Designing a minibinder against ribose-5-phosphate isomerase A

The binder covers one face of a helix and the neighbouring strands and loops of ribose-5-phosphate isomerase A from Neobacillus, a largely nonpolar surface with polar edges. All structures here are computed, and every outcome comes from scoring those models rather than from measurement.

Target sequence, possibly one domain of the protein: MIVGLGTGSTVLFTITKLGKLVQQGLSIKGIPTSKQTEKLATEVGIPLVSFKEIDQIDVAIDGADEEKIN

Starting binder, 81 residues: SLRLRRKIRRLIRLIRRYIRENPDDVRAVRKLRRIIREFRRMLRNGDVSMQGILELVVQVIAISFSDEEFLDELINIVEAP

The predicted pose of the binder on its target:
Amino acid sequence: MIVGLGTGSTVLFTITKLGKLVQQGLSIKGIPTSKQTEKLATEVGIPLVSFKEIDQIDVAIDGADEEKIN
Amino acid sequence: SLRLRRKIRRLIRLIRRYIRENPDDVRAVRKLRRIIREFRRMLRNGDVSMQGILELVVQVIAISFSDEEFLDELINIVEAP
């Protein structure tokens, strides 16, 4: 499963939780959208890939504030 | 695999609560109802695995990631023994 990792403060919290799921056996690879996202995903143990290595994303977790304006 | 079935039932209950509390987000509600159907299908067919649960949980996270309390509850169910 290829997961797009967006940017934004809410997504950073989510990436930490995804790291916990990876420790539980979640088999994913992340595509970071920023250097900050890349660093955090690496720190929490999410394996990363680039767009050059894959043709599609299965799930996108983006900081689309327009969808989550609360 | 009684533990995994229990996790699925708790996840369904949590997701149904989220839908009840967030009725105005029509796209999210539709996607979450589909995910509930997938969990229910896993229970009916006996196709219950941690991999299958985790893949559906990632989809729930993608819809609900801005609700930190909900996200914590979701992870707690997954991590429960």

The binder docks through helices 3 and 4 and the loop between them. Each design mutates the best so far, called the reference, and its mutations carry forward only if it becomes the new reference.

What does Val26Arg/Glu55Ile/Ser64Ala do? Of the original residues, only Glu55 in helix 3 steadily touches the target, at Met1.

Prediction: The design is level with the reference by the score. Ile55 still meets target Met1, suggesting that this contact needs no negative charge.

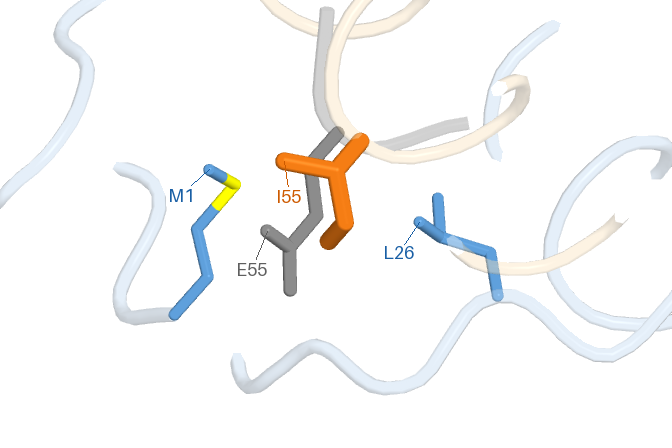
Glu55Ile beside target Met1 and Leu26, with the old side chain gray, the new one orange and target residues blue. These views use one predicted model apiece and draw its polar contacts as dashes; a bond that most other predictions lack is treated as absent in the text.

How does Glu55Arg/Glu68His fare? These glutamates rest against target Met1 and Phe13, respectively.

Prediction: Expected binding is about the same. Both replacements keep their partners, so packing probably matters more than charge here.

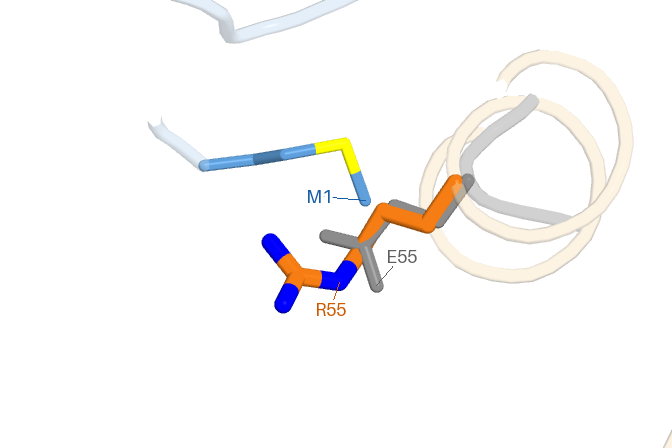
Glu55Arg next to target Met1.

What follows from Val58Lys/Ser64Gly/Phe65Asp? Val58 in helix 3 contacts target Met1, Leu26 and Val59. In the loop, Ser64 has no steady partner, while Phe65 covers target Thr10, Val11, Thr14, Ile61 and Asp62.

Prediction: The design comes out far behind and cannot be placed reliably on the target. Burying charges in place of nonpolar side chains is a plausible cause, though no mutation is isolated.

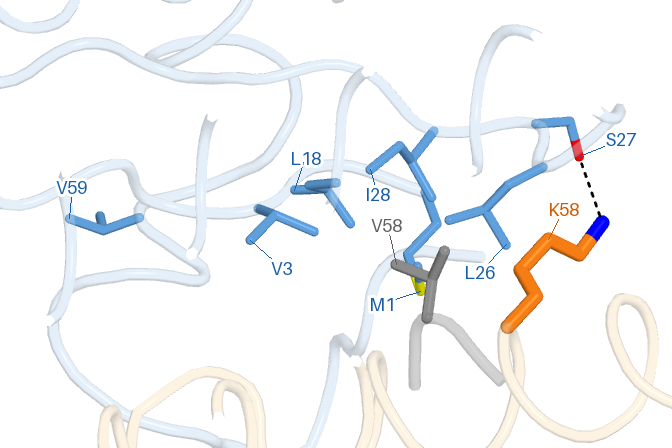
Val58Lys among target Met1, Val3, Leu18, Leu26 and Val59.

What about Ser64Trp/Leu71Asp/Ile75Glu? In helix 4, Leu71 lies against target Phe13, Thr14 and Lys17, and Ile75 against Lys17 and Leu21.

Prediction: A weaker binder is expected. Asp71 forms a salt bridge with target Lys17, but Trp64 and Glu75 only graze the target, the pose shifts, and binder Leu54 and Val58 lose contacts. The charge pair apparently cannot replace nonpolar packing.

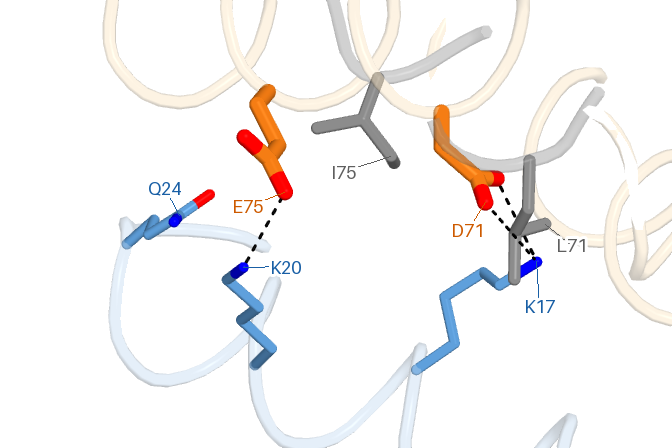
Leu71Asp/Ile75Glu near target Lys17, Lys20 and Gln24, with the old binder laid onto the new pose.

How does Met50Arg/Gln59Tyr/Ser66Lys compare? The original residues only brush target Gln24, Val59 and Thr10, respectively.

Prediction: Superior by the score, this becomes the reference. Tyr59 in helix 3 lies against target Met1 and Val59, loop residue Lys66 meets Thr10, and Arg50 stays marginal. Binder Gln51 gains a hydrogen bond to the backbone of target Ser27. Larger side chains probably fill gaps at the edges of the interface.

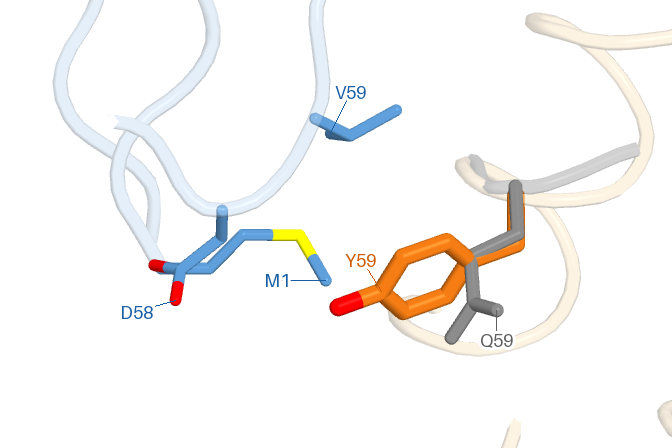
Gln59Tyr with target Met1, Asp58 and Val59.

What happens with Ile61Val/Glu68Gln/Leu71Phe? Binder Ile61 in helix 3 skims target Thr14, Leu18, Leu21 and Ile61. Glu68 touches target Phe13, and Leu71 both Phe13 and Thr14.

Prediction: This design comes out behind. Val61 only grazes target Thr14, while Gln68 and Phe71 engage target Lys17, which loses its salt bridge to binder Asp72. Shorter reach at 61 and rearrangement around the lysine may both contribute.

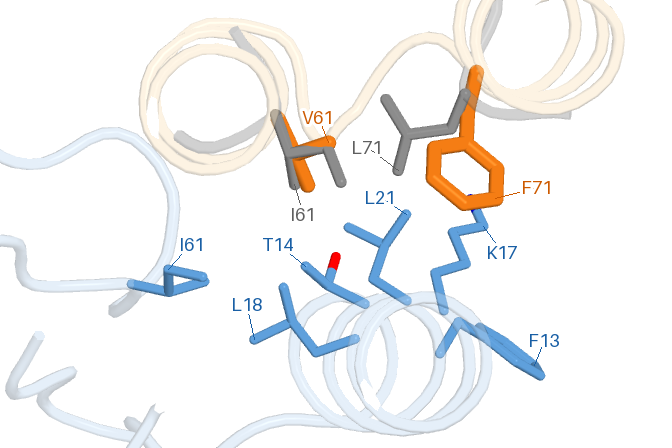
Leu71Phe/Ile61Val facing target Phe13, Thr14, Lys17 and Leu21.

Where does Arg50Ile/Leu54Trp land? In helix 3, Arg50 scarcely reaches target Gln24, while Leu54 sits against Gln24, Gly25 and Leu26.

Prediction: It is inferior by the score. Trp54 keeps the same partners and Ile50 has no steady one. Binder Gln51 loses target Ser27 and binder Val57 loses target Leu21, perhaps because the bulky ring displaces its neighbours.

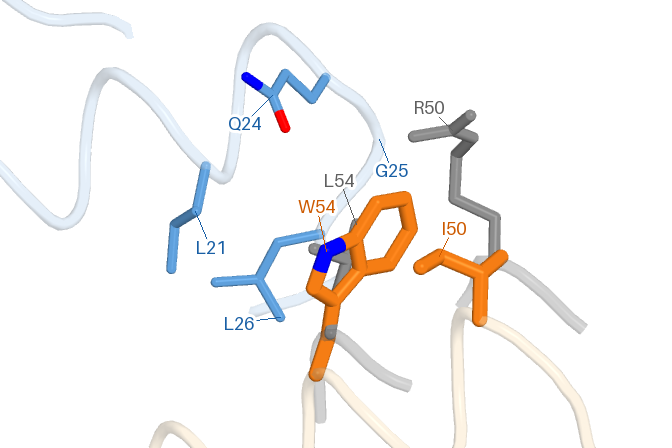
Leu54Trp/Arg50Ile by target Leu21, Gln24, Gly25 and Leu26.

What does Lys66Arg/Glu68Lys/Glu79Asp do? The current residues touch target Thr10, Phe13 and Gln24, respectively.

Prediction: Expected binding hardly changes. Arg66 forms a salt bridge with target Asp65, and Asp79 with target Lys20, while helix 3 loses some packing. Exposed charge pairs may add little because water competes for them.

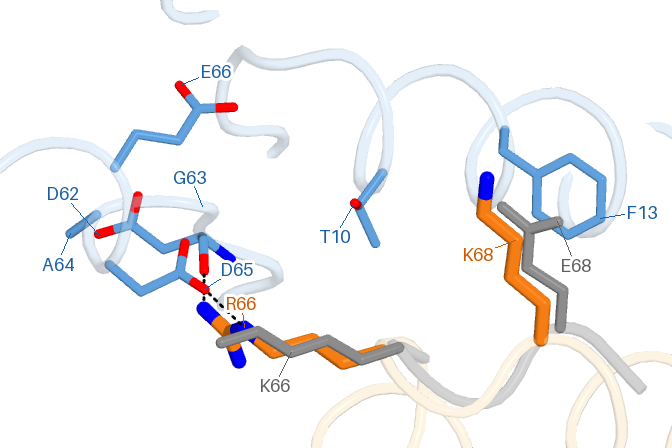
Lys66Arg/Glu68Lys near target Thr10, Phe13, Asp62 and Asp65.

How does Tyr59Val/Phe65Tyr/Asp72Asn fare? Tyr59 contacts target Met1 and Val59, Phe65 covers target Thr10, Thr14 and Ile61, and Asp72 pairs with target Lys17.

Prediction: It is expected to be a weaker binder. Tyr65 adds a hydrogen bond to target Asp62, but binder Val59 loses Met1, and Asn72 offers the lysine only a hydrogen bond. Lost packing and charge pairing probably outweigh the gain.

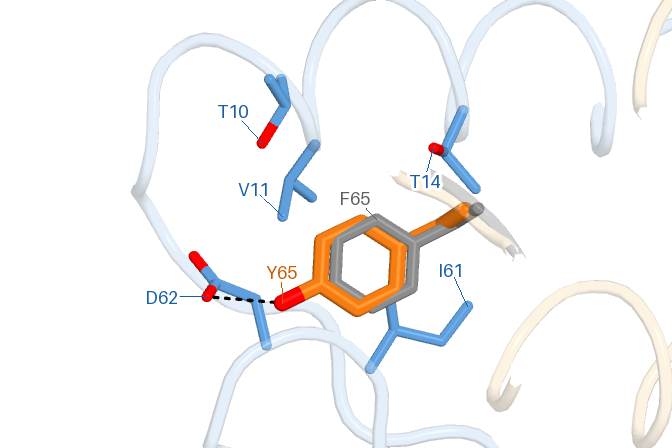
Phe65Tyr among target Thr10, Val11, Thr14, Ile61 and Asp62.

What comes of Ile61Leu/Ser64Ala? Binder Ile61 touches the target only lightly, and Ser64 makes no steady contact.

Prediction: The design comes out ahead and becomes the reference. Leu61 settles against target Thr14, Lys17 and Ile61, and the backbone of binder Phe65 hydrogen-bonds to Thr14. Leucine branches farther from the backbone and probably fits better. Ala64 is a less likely cause, since it has no steady partner and appeared earlier in a neutral design.

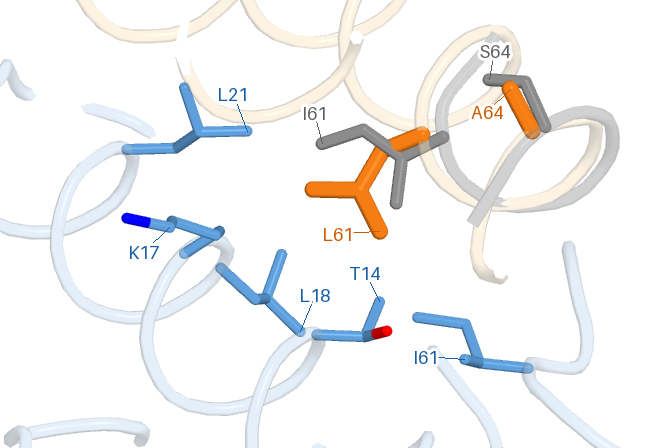
Ile61Leu/Ser64Ala with target Thr14, Lys17, Leu18, Leu21 and Ile61.

What about Lys31Arg/Glu55Arg/Asp67Gly? Glu55 touches target Met1, whereas Lys31 in helix 2 and Asp67 in the loop lack steady partners.

Prediction: The score is essentially unchanged. Arg55 keeps the methionine contact, and Arg31 forms a salt bridge with target Glu66. Again, a peripheral charge pair seems to add little.

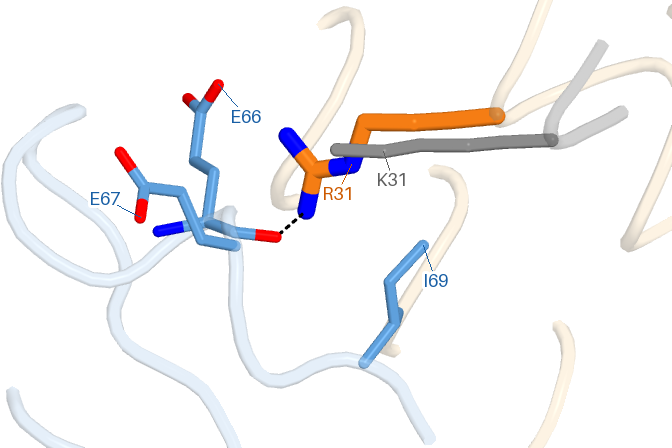
Lys31Arg near target Glu66, Glu67 and Ile69.

How does Leu61Ile/Leu71Gln/Glu79Gln compare? Leu61 contacts target Thr14, Lys17 and Ile61, Leu71 target Phe13 and Thr14, and Glu79 target Gln24.

Prediction: The design is inferior by the score. Gln71 hydrogen-bonds to target Thr14 and Gln79 keeps its partner, but binder Ile61 makes only glancing contact. This fits a preference for leucine at 61, though polarity at 71 may also cost.

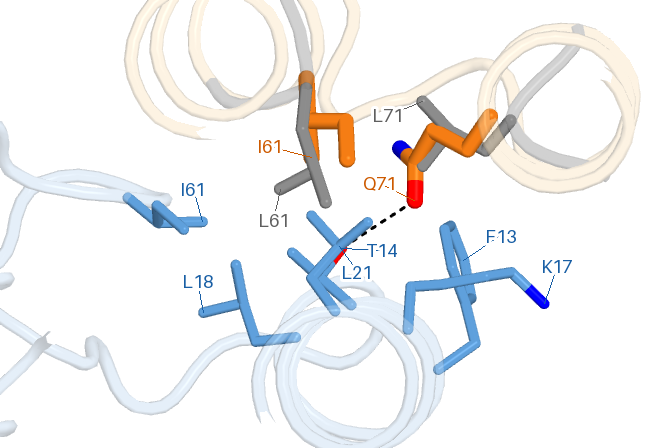
Leu71Gln/Leu61Ile facing target Phe13, Thr14, Lys17 and Leu21.

What follows from Tyr59Phe/Phe65Leu/Val78Lys? Tyr59 rests on target Met1 and Val59, Phe65 on target Thr14 and Asp62, and Val78 in helix 4 on target Leu21 and Gln24.

Prediction: A much weaker binder is expected. Phe59 reaches additional residues and Leu65 still touches target Thr14, but without the backbone hydrogen bond. Lys78 has no steady contact, and binder Leu61 loses packing. The combined loss of grip on the target helix is a likely cause.

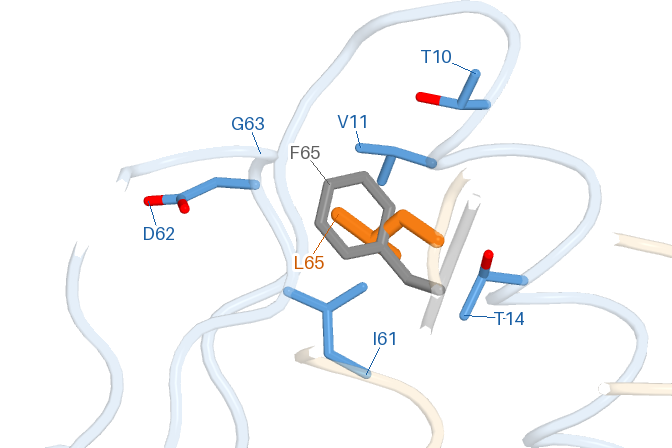
Phe65Leu beside target Thr10, Thr14, Ile61 and Asp62.

Where does Asp25Asn/Phe65Ala/Leu74Val land? Only Phe65 steadily contacts the target, lying against Thr14 and Asp62 and bonding to Thr14 through its backbone.

Prediction: It is superior by the score and becomes the reference. Ala65 keeps the backbone bond, binder Val58 gains target Val3, and Leu61 trades target Thr14 for Leu21. A smaller residue may let helix 3 settle, although Asn25 and Val74, still without steady contacts, could act indirectly.

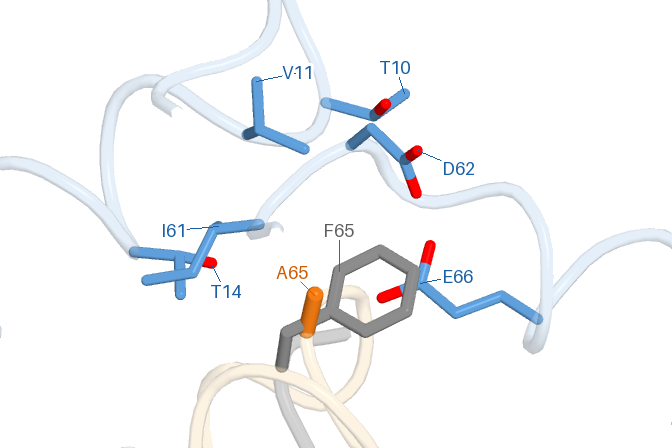
Phe65Ala beside target Thr10, Thr14, Ile61 and Asp62.

What does Val26Tyr/Gln51Tyr/Ala62Leu do? Val26 has no steady partner, Gln51 holds target Leu26 and Ser27, and Ala62 in helix 3 skims target Val59, Ala60 and Ile61.

Prediction: The design comes out far behind, with no dependable docking, so contacts cannot explain the result. Crowding at 62 or loss of the Gln51 hydrogen bond is possible.

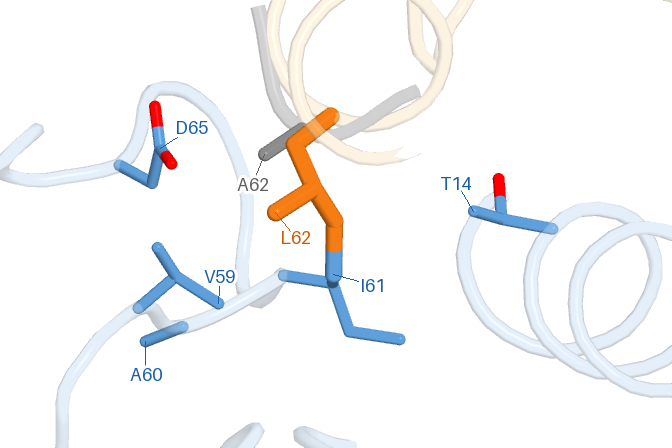
Ala62Leu near target Val59, Ala60 and Ile61.

How does Lys66Tyr/Leu71Tyr/Glu79Leu fare? The existing residues meet target Thr10, Lys17 and Gln24, respectively.

Prediction: Binding is expected to be weaker. Both tyrosines contact target Thr14 and Lys17, and Leu79 keeps its partner, but binder Gln51 loses target Leu26 and Ser27. The rings may lever the far end of helix 3 away.

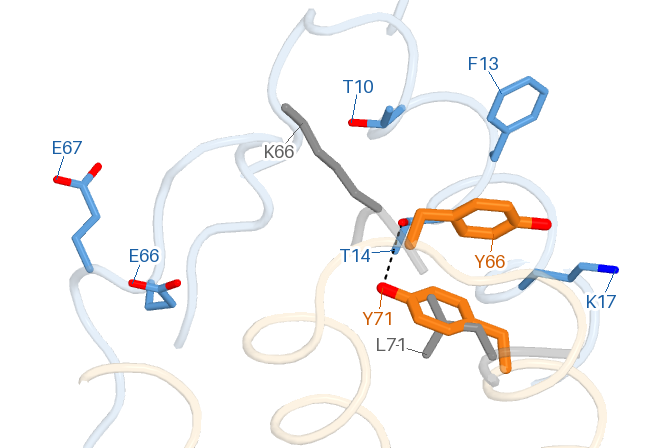
Lys66Tyr/Leu71Tyr with target Thr10, Phe13, Thr14 and Lys17.

What happens with Ala65Tyr/Lys66Tyr/Asp67Asn in the loop? Ala65 bonds through its backbone to target Thr14, Lys66 touches target Thr10, and Asp67 brushes target Phe13.

Prediction: The design comes out about even. Tyr65 keeps the backbone bond and adds packing, while Tyr66 and Asn67 touch only lightly. The backbone bond may matter more than side-chain size at 65.

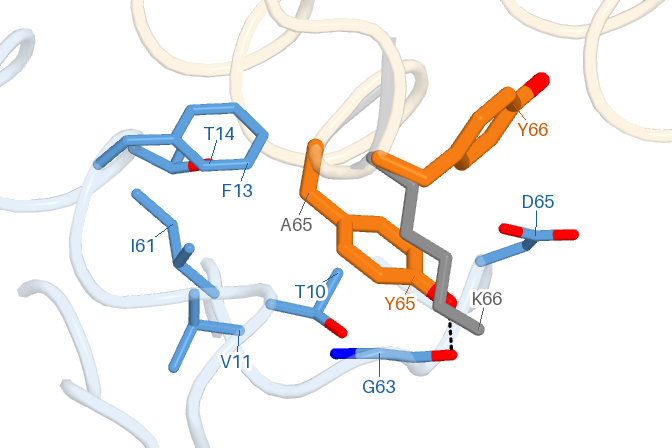
Ala65Tyr/Lys66Tyr near target Thr10, Phe13, Thr14 and Gly63.

The best design overall carries Asp25Asn/Met50Arg/Gln59Tyr/Ile61Leu/Ser64Ala/Phe65Ala/Ser66Lys/Leu74Val and comes out far ahead of the start in the prediction.

Final sequence: SLRLRRKIRRLIRLIRRYIRENPDNVRAVRKLRRIIREFRRMLRNGDVSRQGILELVVYVLAIAAKDEEFLDEVINIVEAP

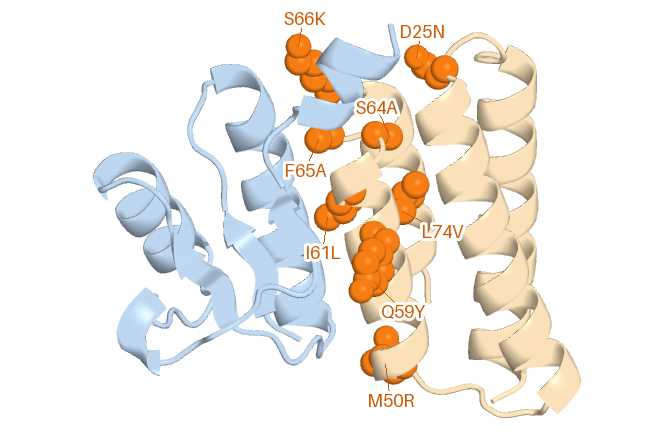
The final complex, with the target pale blue, the binder pale orange and side chains that differ from the start as orange spheres.

The predictions favor a nonpolar core of moderate-sized side chains, though mutations came in groups and individual preferences remain inferences. Binder Leu54, Val57, Val58 and Leu61 in helix 3 cover the patch around target Met1, Leu18, Leu21 and Leu26, with aromatic Tyr59 alongside. In helix 4, Leu71, Ile75 and Val78 follow target Lys17 and Leu21, and every design replacing Leu71 falls behind.

Around this core, the predictions favor keeping three polar links: binder Gln51 to the backbone of target Ser27, the binder backbone at 65 to target Thr14, and binder Asp72 to target Lys17. Alanine suffices at binder position 65, and positions 55 and 68 tolerate changes of charge. Extra peripheral salt bridges bring no clear predicted gain. The models argue against charges at binder positions 58, 71, 75 and 78, and against added bulk at 54, 62 and 71.